Researcher: The target is a non-heme iron oxygenase ferredoxin subunit from Chloroflexota.

Target sequence: MSDFRTIATTEQLPPGERIVVTVDENYIAVFNVGGTIYAIEDACTHDDGPLAEGMLIEDADNPKIECDRHGATFELKTGKPTFPAVVPIKRYPVRIEGNTIQIDVQSPY

Starting nanobody, numbered sequentially: QVQLQESGGGLVQAGGSLTLSCAVSGLTFSTYNMGWFRQAPGKEREFVAAIMWIGGRIYYTDSVKGRFTISRDNAKNTVFLQMNSLKPEDTAVYYCAAGKEVIYGSSGFRLLYGYWGQGTQVTVSS

The two are predicted to dock like this:
């Protein structure tokens, strides 16, 4: 069963912005890239650094977040890493309902 | 009933130090995120520092980094703010706050499902 939970309003995350939310025991980085909302685990799989503190690489086709510790990047669409990271980052399903942004923290992919 | 009680405010000369304390009752302290906020006369309340319960992440607003230190003692249900190298612009009412969930980003730091103390005055004279 999916379990979508409201984590923010759209006013709290306009295009080009990012937030970090906690839901239960999870830190989740949420990015608005050109109107598309991505939700990922806020911990680099190489060194556990908070990914939301890194540089967003806003490639129109393939946005990525760069960990600010050792420069591993993660594709926001797929979670795919670059060296030195080898493990993909968890992503969470996102749903917009009215002016609410919702994620399903129980269904990482 | 939840209570948050700040103490340790007062008058101090610029360059001085103060330690604020916030005693918390009526909730399971070890599972709450704790924060300090401040409001100067004629200004909106602003974020100062936070300490998360999961993973112990600590956040500061830029103007206090390197001068202020937030800490917590779960055995005493108390959160602290050590304020060093105080400046007149640090003059404000300081509020302790507790929340189960947080949002933070470029637009600020916000506690969700939060409780607030009554505040303690800090005055820094030049």
């Amino acid at each position: 069963m999916s379990d979508f939970r409201t984590i923010a309003t759209t006013e709290q995350l306009p295009p080009g912005e990012r937030i970090v939310v906690t839901v239960d025991e999870n830190y989740i980085a949420v990015f608005n890239v050109g109107g598309t909302i991505y939700a990922i685990e806020d911990a680099c799989t190489h060194d556990d650094g908070p990914l939301a503190e890194g540089m967003l690489i806003e490639d129109a086709d393939n946005p990525k977040i760069e960990c600010d510790r050792h420069g591993a990047t993660f594709e926001l669409k797929t979670g795919k890493p670059t060296f030195p990271a080898v493990v993909p980052i968890k992503r969470y399903p996102v749903r917009i309902e009215g002016n609410t942004i919702q994620i399903d923290v129980q269904s990482p992919y | 009933q939840v209570q948050l009680q700040e103490s340790g405010g007062g008058l101090v000369q610029a360059g001085g130090s103060l330690t604020l304390s916030c005693a918390v009752s009526g909730l399971t302290f070890s599972t709450y995120n704790m924060g300090w906020f401040r409001q100067a006369p004629g200004k909106e309340r602003e974020f100062v520092a936070a300490i998360m319960w999961i993973g112990g992440r600590i956040y500061y607003t830029d103007s206090v980094k390197g001068r202020f230190t937030i800490s917590r003692d779960n055995a005493k249900n108390t959160v602290f703010l050590q304020m060093n190298s105080l400046k007149p612009e640090d003059t404000a009412v300081y509020y302790c706050a507790a929340g189960k969930e947080v949002i933070y980003g470029s637009s600020g730091f916000r506690l969700l499902y939060g409780y607030w103390g009554q505040g303690t005055q800090v005055t820094v004279s030049s």

Modeller: All structures and outcomes here are computed predictions, untested by experiment.

Researcher: The first step is V102T/S107R, in the binder's CDR3. V102 packs against the target's T22 and shares backbone hydrogen bonds with it; S107 has no steady contact. Is this affinity-enhancing, affinity-reducing or neutral?

Modeller: Strongly affinity-enhancing, by prediction, so it becomes the template. T102 keeps the backbone bonds and adds a side-chain hydrogen bond to T22, while R107 grazes the target's E11. Threonine offers a hydroxyl in valine's shape, which probably helps, though neither replacement is tested alone.

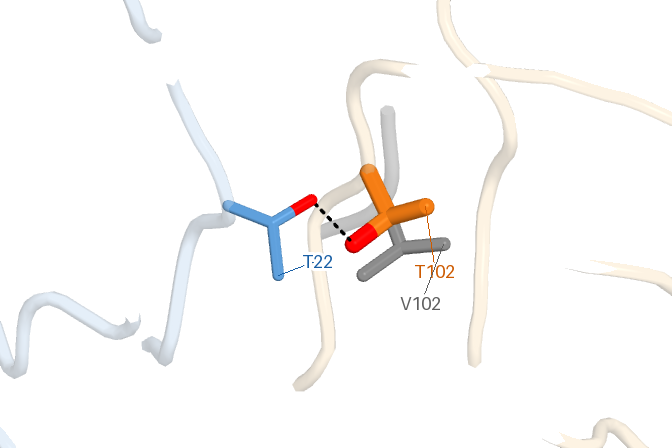
V102T beside the target's T22, with the old side chain gray, the new one orange and target residues blue. These views use one predicted model apiece and draw its polar contacts as dashes; some don't hold up in repeat predictions, and the text doesn't count them.

Researcher: Assume W53S/G105S/R110I is introduced. W53, in CDR2, rests on the target's E25; in CDR3, G105 skims its R18 and I19, and R110 its Q12. Does predicted binding drop?

Modeller: No, it rises, and this becomes the template. S53 gives up the E25 contact, S105 packs against I19, and I110 still skims Q12. The tryptophan appears dispensable, but the credit can't be divided.

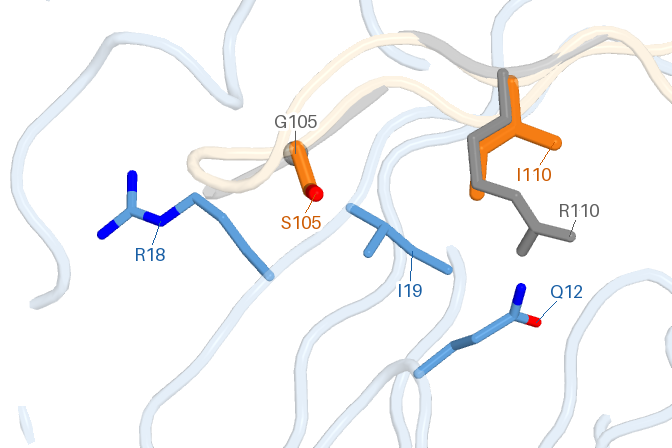
G105S and R110I with the target's Q12, R18 and I19.

Researcher: In CDR2, R57 lies against the target's Y27 and P50, salt-bridges to D42 and hydrogen-bonds to its backbone. Is R57W/T102M a stronger or weaker binder than the template?

Modeller: Much weaker, the model predicts, and it finds no reliable placement. Tryptophan cannot form the salt bridge and methionine lacks the hydroxyl; either loss could matter.

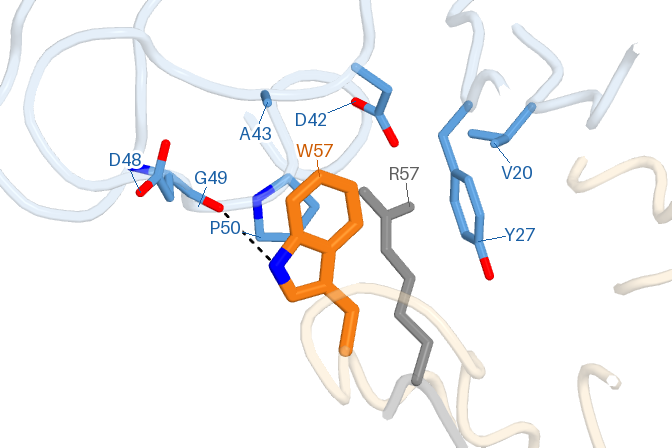
R57W with target residues including Y27, D42 and P50.

Researcher: Is binding worse or better with K100R/T102L/L112I? Besides T102's bonds, CDR3 makes glancing contacts here: K100 with the target's T22, and L112 with its I7.

Modeller: Predicted to be far worse, with the docking uncertain. The other replacements are conservative, so I suspect leucine, which is bulkier than threonine and has no side-chain hydrogen bond to offer.

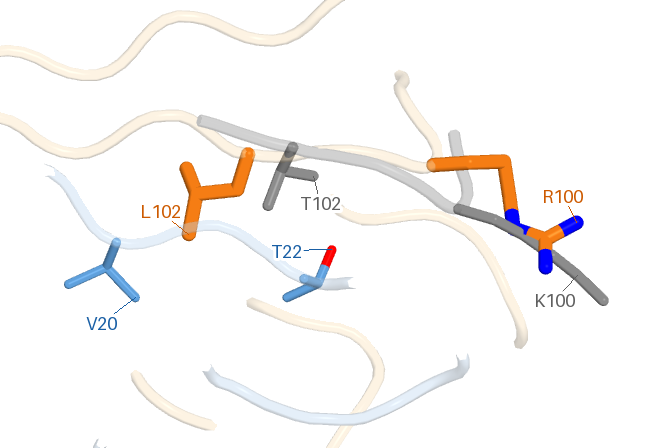
T102L and K100R near the target's V20 and T22.

Researcher: The binder's E101 sits near the target's like-charged D24, and I103 nestles against its A8, I19 and V21. Does E101R/I103F loosen or tighten the grip?

Modeller: It loosens the predicted grip greatly, leaving no trustworthy pose. Reversing the charge should suit D24, so perhaps phenylalanine fits that hydrophobic patch poorly, though arginine could also be responsible.

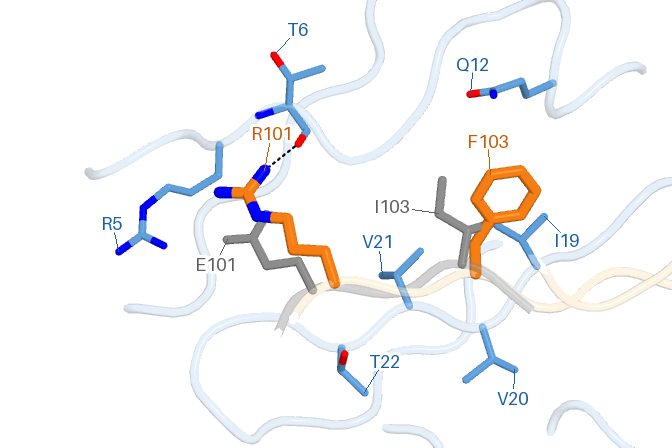
I103F and E101R with target residues including I19, V21 and T22.

Researcher: Does N33I/E101Q/T102I weaken or strengthen binding? N33, in CDR1, brushes the target's T22, the residue T102 bonds to, and E101 lies near D24.

Modeller: It sharply weakens predicted binding. I33 still brushes T22, and Q101 lightly touches the target's T6, I7, T22 and V23. I102 packs on V21 and T22 but lacks the side-chain bond. The binder's I54 and R57 lose packing on Y27 and P50 respectively, suggesting a shifted fit.

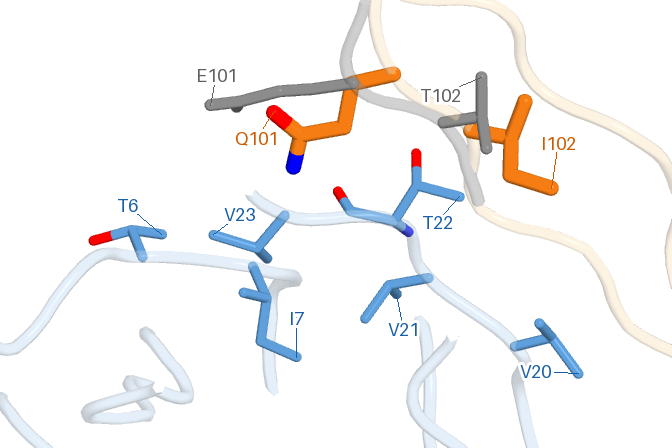
T102I and E101Q with target residues including I7, V21 and T22.

Researcher: How would you categorise Y104D/S105G? In CDR3, Y104 pairs backbones with the target's V20, and S105 leans on its I19.

Modeller: Strongly affinity-reducing in the prediction, with no dependable binding arrangement. Glycine was tolerated here in the starting design, so aspartate is the likelier cause, perhaps by putting a charge beside hydrophobic V20.

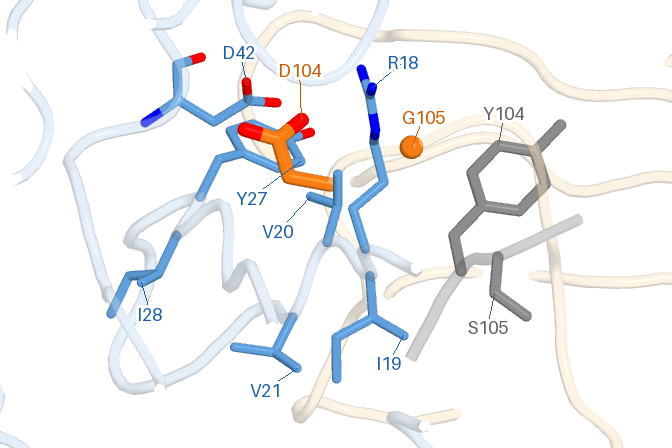
Y104D and S105G laid onto the template's pose, with target residues including I19 and V20.

Researcher: Suppose we introduce G55E/T102F. G55, in CDR2, has no lasting contact, while T102 bonds to the target's T22. Is binding predicted to drop?

Modeller: Yes, steeply. E55 packs against the target's Y27, and F102 against V20, T22 and Y27, but the hydrogen bonds from position 102 disappear. Extra packing seemingly cannot make up for the lost backbone pairing.

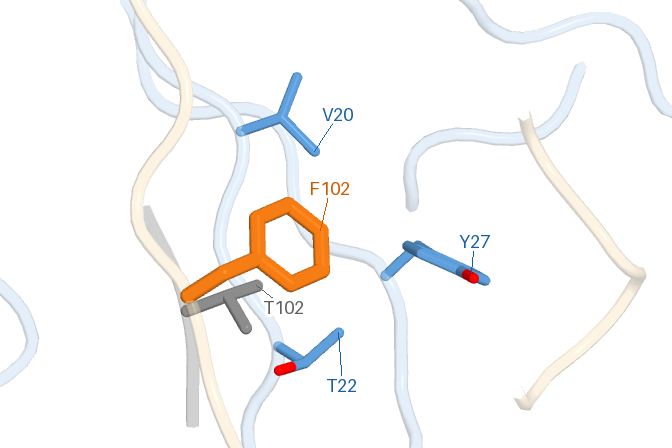
T102F with the target's V20, T22 and Y27.

Researcher: T31, in CDR1, just reaches the target's E25, as I110 does its Q12. Is the T31D/I110L variant stronger or weaker?

Modeller: Weaker, as modelled. L110 keeps the faint contact and T102 gains a backbone bond to T22, but D31 places a negative charge near E25. Repulsion is a plausible cause.

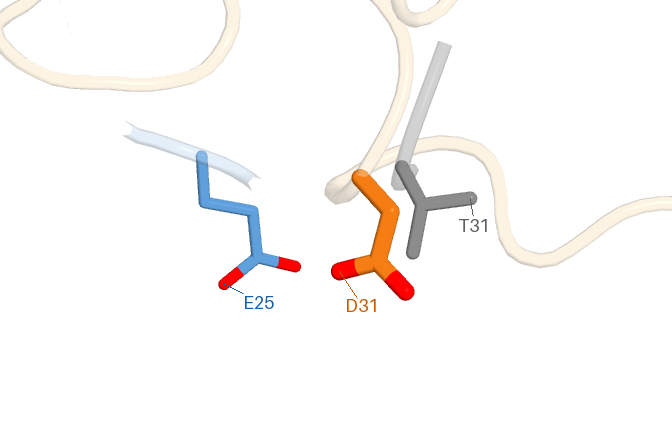
T31D beside the target's E25.

Researcher: Is binding worse or better with I103Y/Y104W? I103 covers the target's A8, I19 and V21, and Y104 bonds to V20's backbone.

Modeller: Much worse by prediction, and the model cannot settle on a pose. Both side chains grow, which may crowd the pairing with the target's strand.

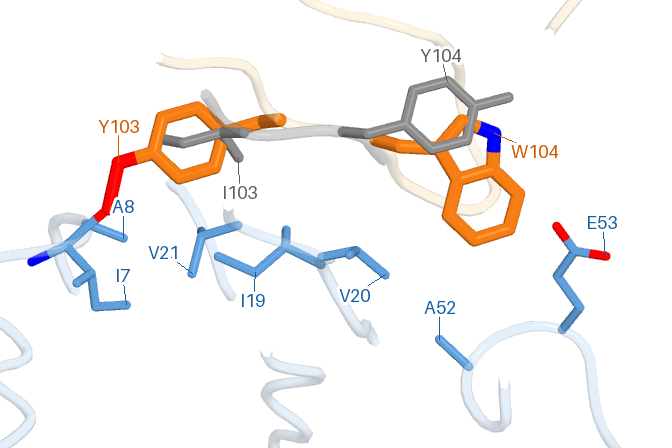
I103Y and Y104W with target residues including A8, I19, V20 and V21.

Researcher: What does Y104D/L112I do to the grip? Y104 has that backbone bond to the target's V20, and L112 grazes its I7.

Modeller: The predicted grip weakens greatly, with no credible placement. Both replacements have appeared in poor combinations already, but trading an aromatic ring for a charge seems the more disruptive.

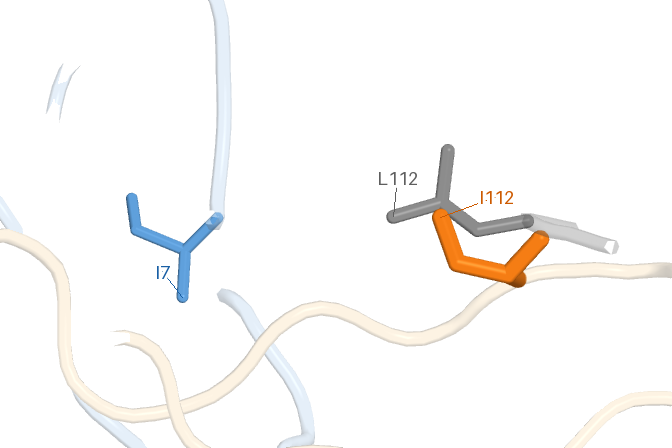
L112I laid onto the template's pose, beside the target's I7.

Researcher: In CDR2, I54 packs against the target's E25 and Y27, with a backbone hydrogen bond to Y27; L112 skims I7. Does I54H/L112F weaken or strengthen binding?

Modeller: It weakens it, in the model. H54 keeps those contacts and adds a bond to E25's backbone. F112 loses touch with the target, S105 leaves I19, I110 packs on Q12, and E101 moves away from D24. These mixed changes don't clearly explain the decline.

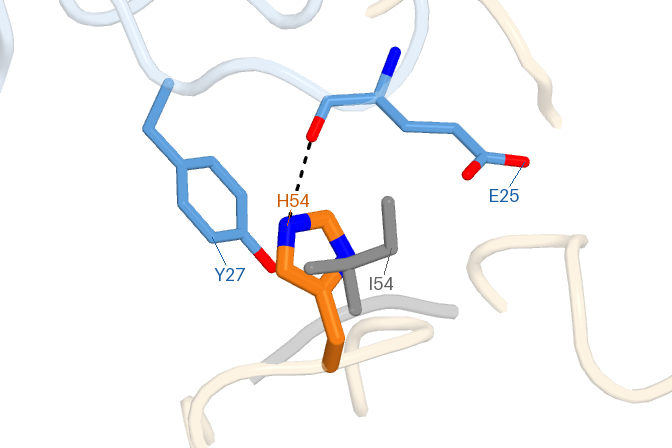
I54H with the target's E25 and Y27.

Researcher: Categorise E101N/T102A/Y104F. The template's residues lie near the target's D24, bond to T22 and pair with V20, respectively.

Modeller: Markedly affinity-reducing, the prediction says, with the pose unresolved. Alanine lacks both threonine's hydroxyl and its branching, so smallness alone may not suffice, although the other replacements could contribute.

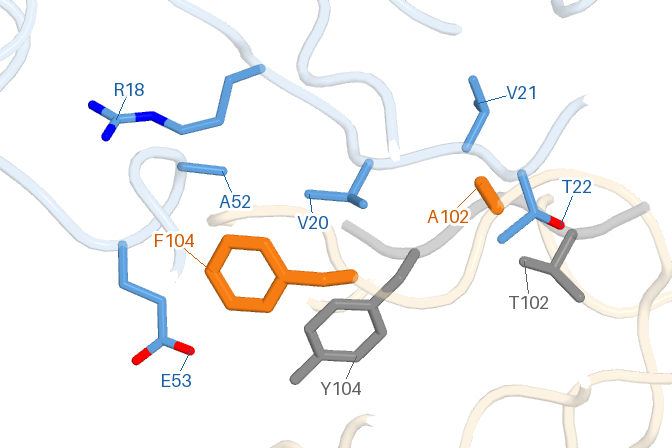
Y104F and T102A with target residues including V20, V21 and T22.

Researcher: Assume I54E/R57V/T102Y, where the old residues hold the target's E25 and Y27, its D42, and its T22. Does predicted binding fall?

Modeller: Yes, a long way, and no convincing complex emerges. Glutamate brings like charge toward E25, valine cannot salt-bridge, and tyrosine is bulky. Any of these could hurt.

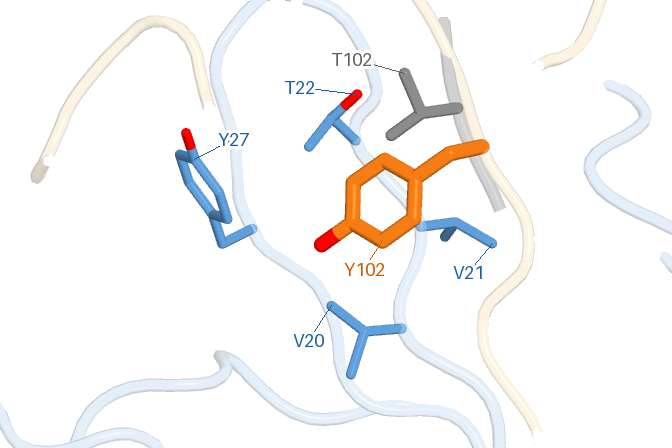
T102Y with the target's V20, V21, T22 and Y27.

Researcher: Is R57K/T102Y stronger or weaker than the template, whose R57 engages the target's D42 and whose T102 engages T22?

Modeller: Far weaker in the model, with its position on the target uncertain. Keeping the positive charge isn't enough. Lysine may miss arginine's bonding geometry, or tyrosine may disrupt the fit by itself.

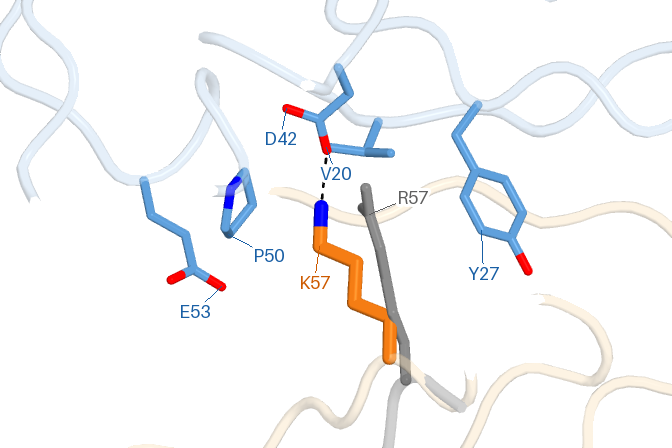
R57K with target residues including Y27, D42 and P50.

Researcher: Is binding worse or better with F109L/Y113D? Neither CDR3 residue touches the target consistently.

Modeller: Predicted to be better, so this becomes the template. Neither new residue makes a steady contact, and S105 stops packing on the target's I19. The contacts don't explain the gain; an effect on loop shape is possible.

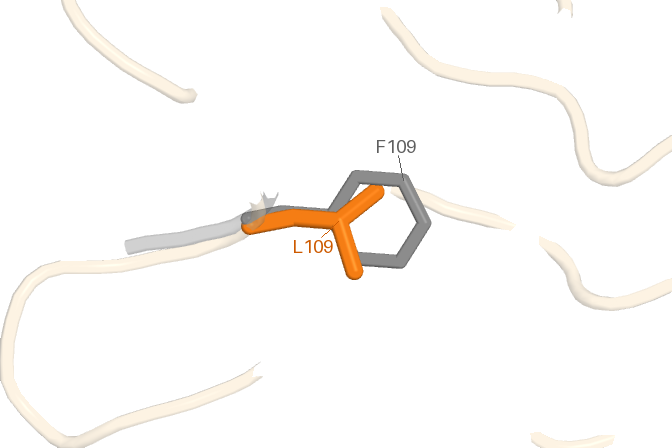
F109L, with no target residue close enough to be drawn.

Researcher: Which design is best overall?

Modeller: This template, carrying W53S/V102T/G105S/S107R/F109L/R110I/Y113D. Its predicted binding is far better than the start's, and its interface is modelled confidently. R107 now salt-bridges to the target's E17 and hydrogen-bonds to Q12's backbone.

Final sequence: QVQLQESGGGLVQAGGSLTLSCAVSGLTFSTYNMGWFRQAPGKEREFVAAIMSIGGRIYYTDSVKGRFTISRDNAKNTVFLQMNSLKPEDTAVYYCAAGKETIYSSRGLILLDGYWGQGTQVTVSS

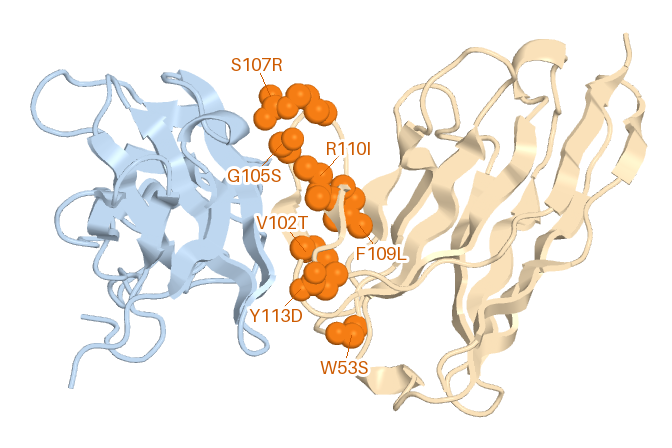
The final complex, with the target pale blue, the binder pale orange and side chains that differ from the start as orange spheres.

Researcher: What does this target want from a binder?

Modeller: The predictions favor CDR3 pairing its backbone with the target's V20 and T22. That means small, branched threonine at 102 to hydrogen-bond with T22, isoleucine at 103 against A8, I19 and V21, and tyrosine retained at 104. In CDR2, they favor I54 against E25 and Y27, and R57 against Y27 and P50. Arginines at 57 and 107 complement the target's acidic D42 and E17.

They disfavor larger side chains or alanine at 102, aromatic rings at 103, aspartate at 104, replacing R57, and acidic residues near the target's E25. Every step combines replacements, so these preferences for individual positions remain inferences.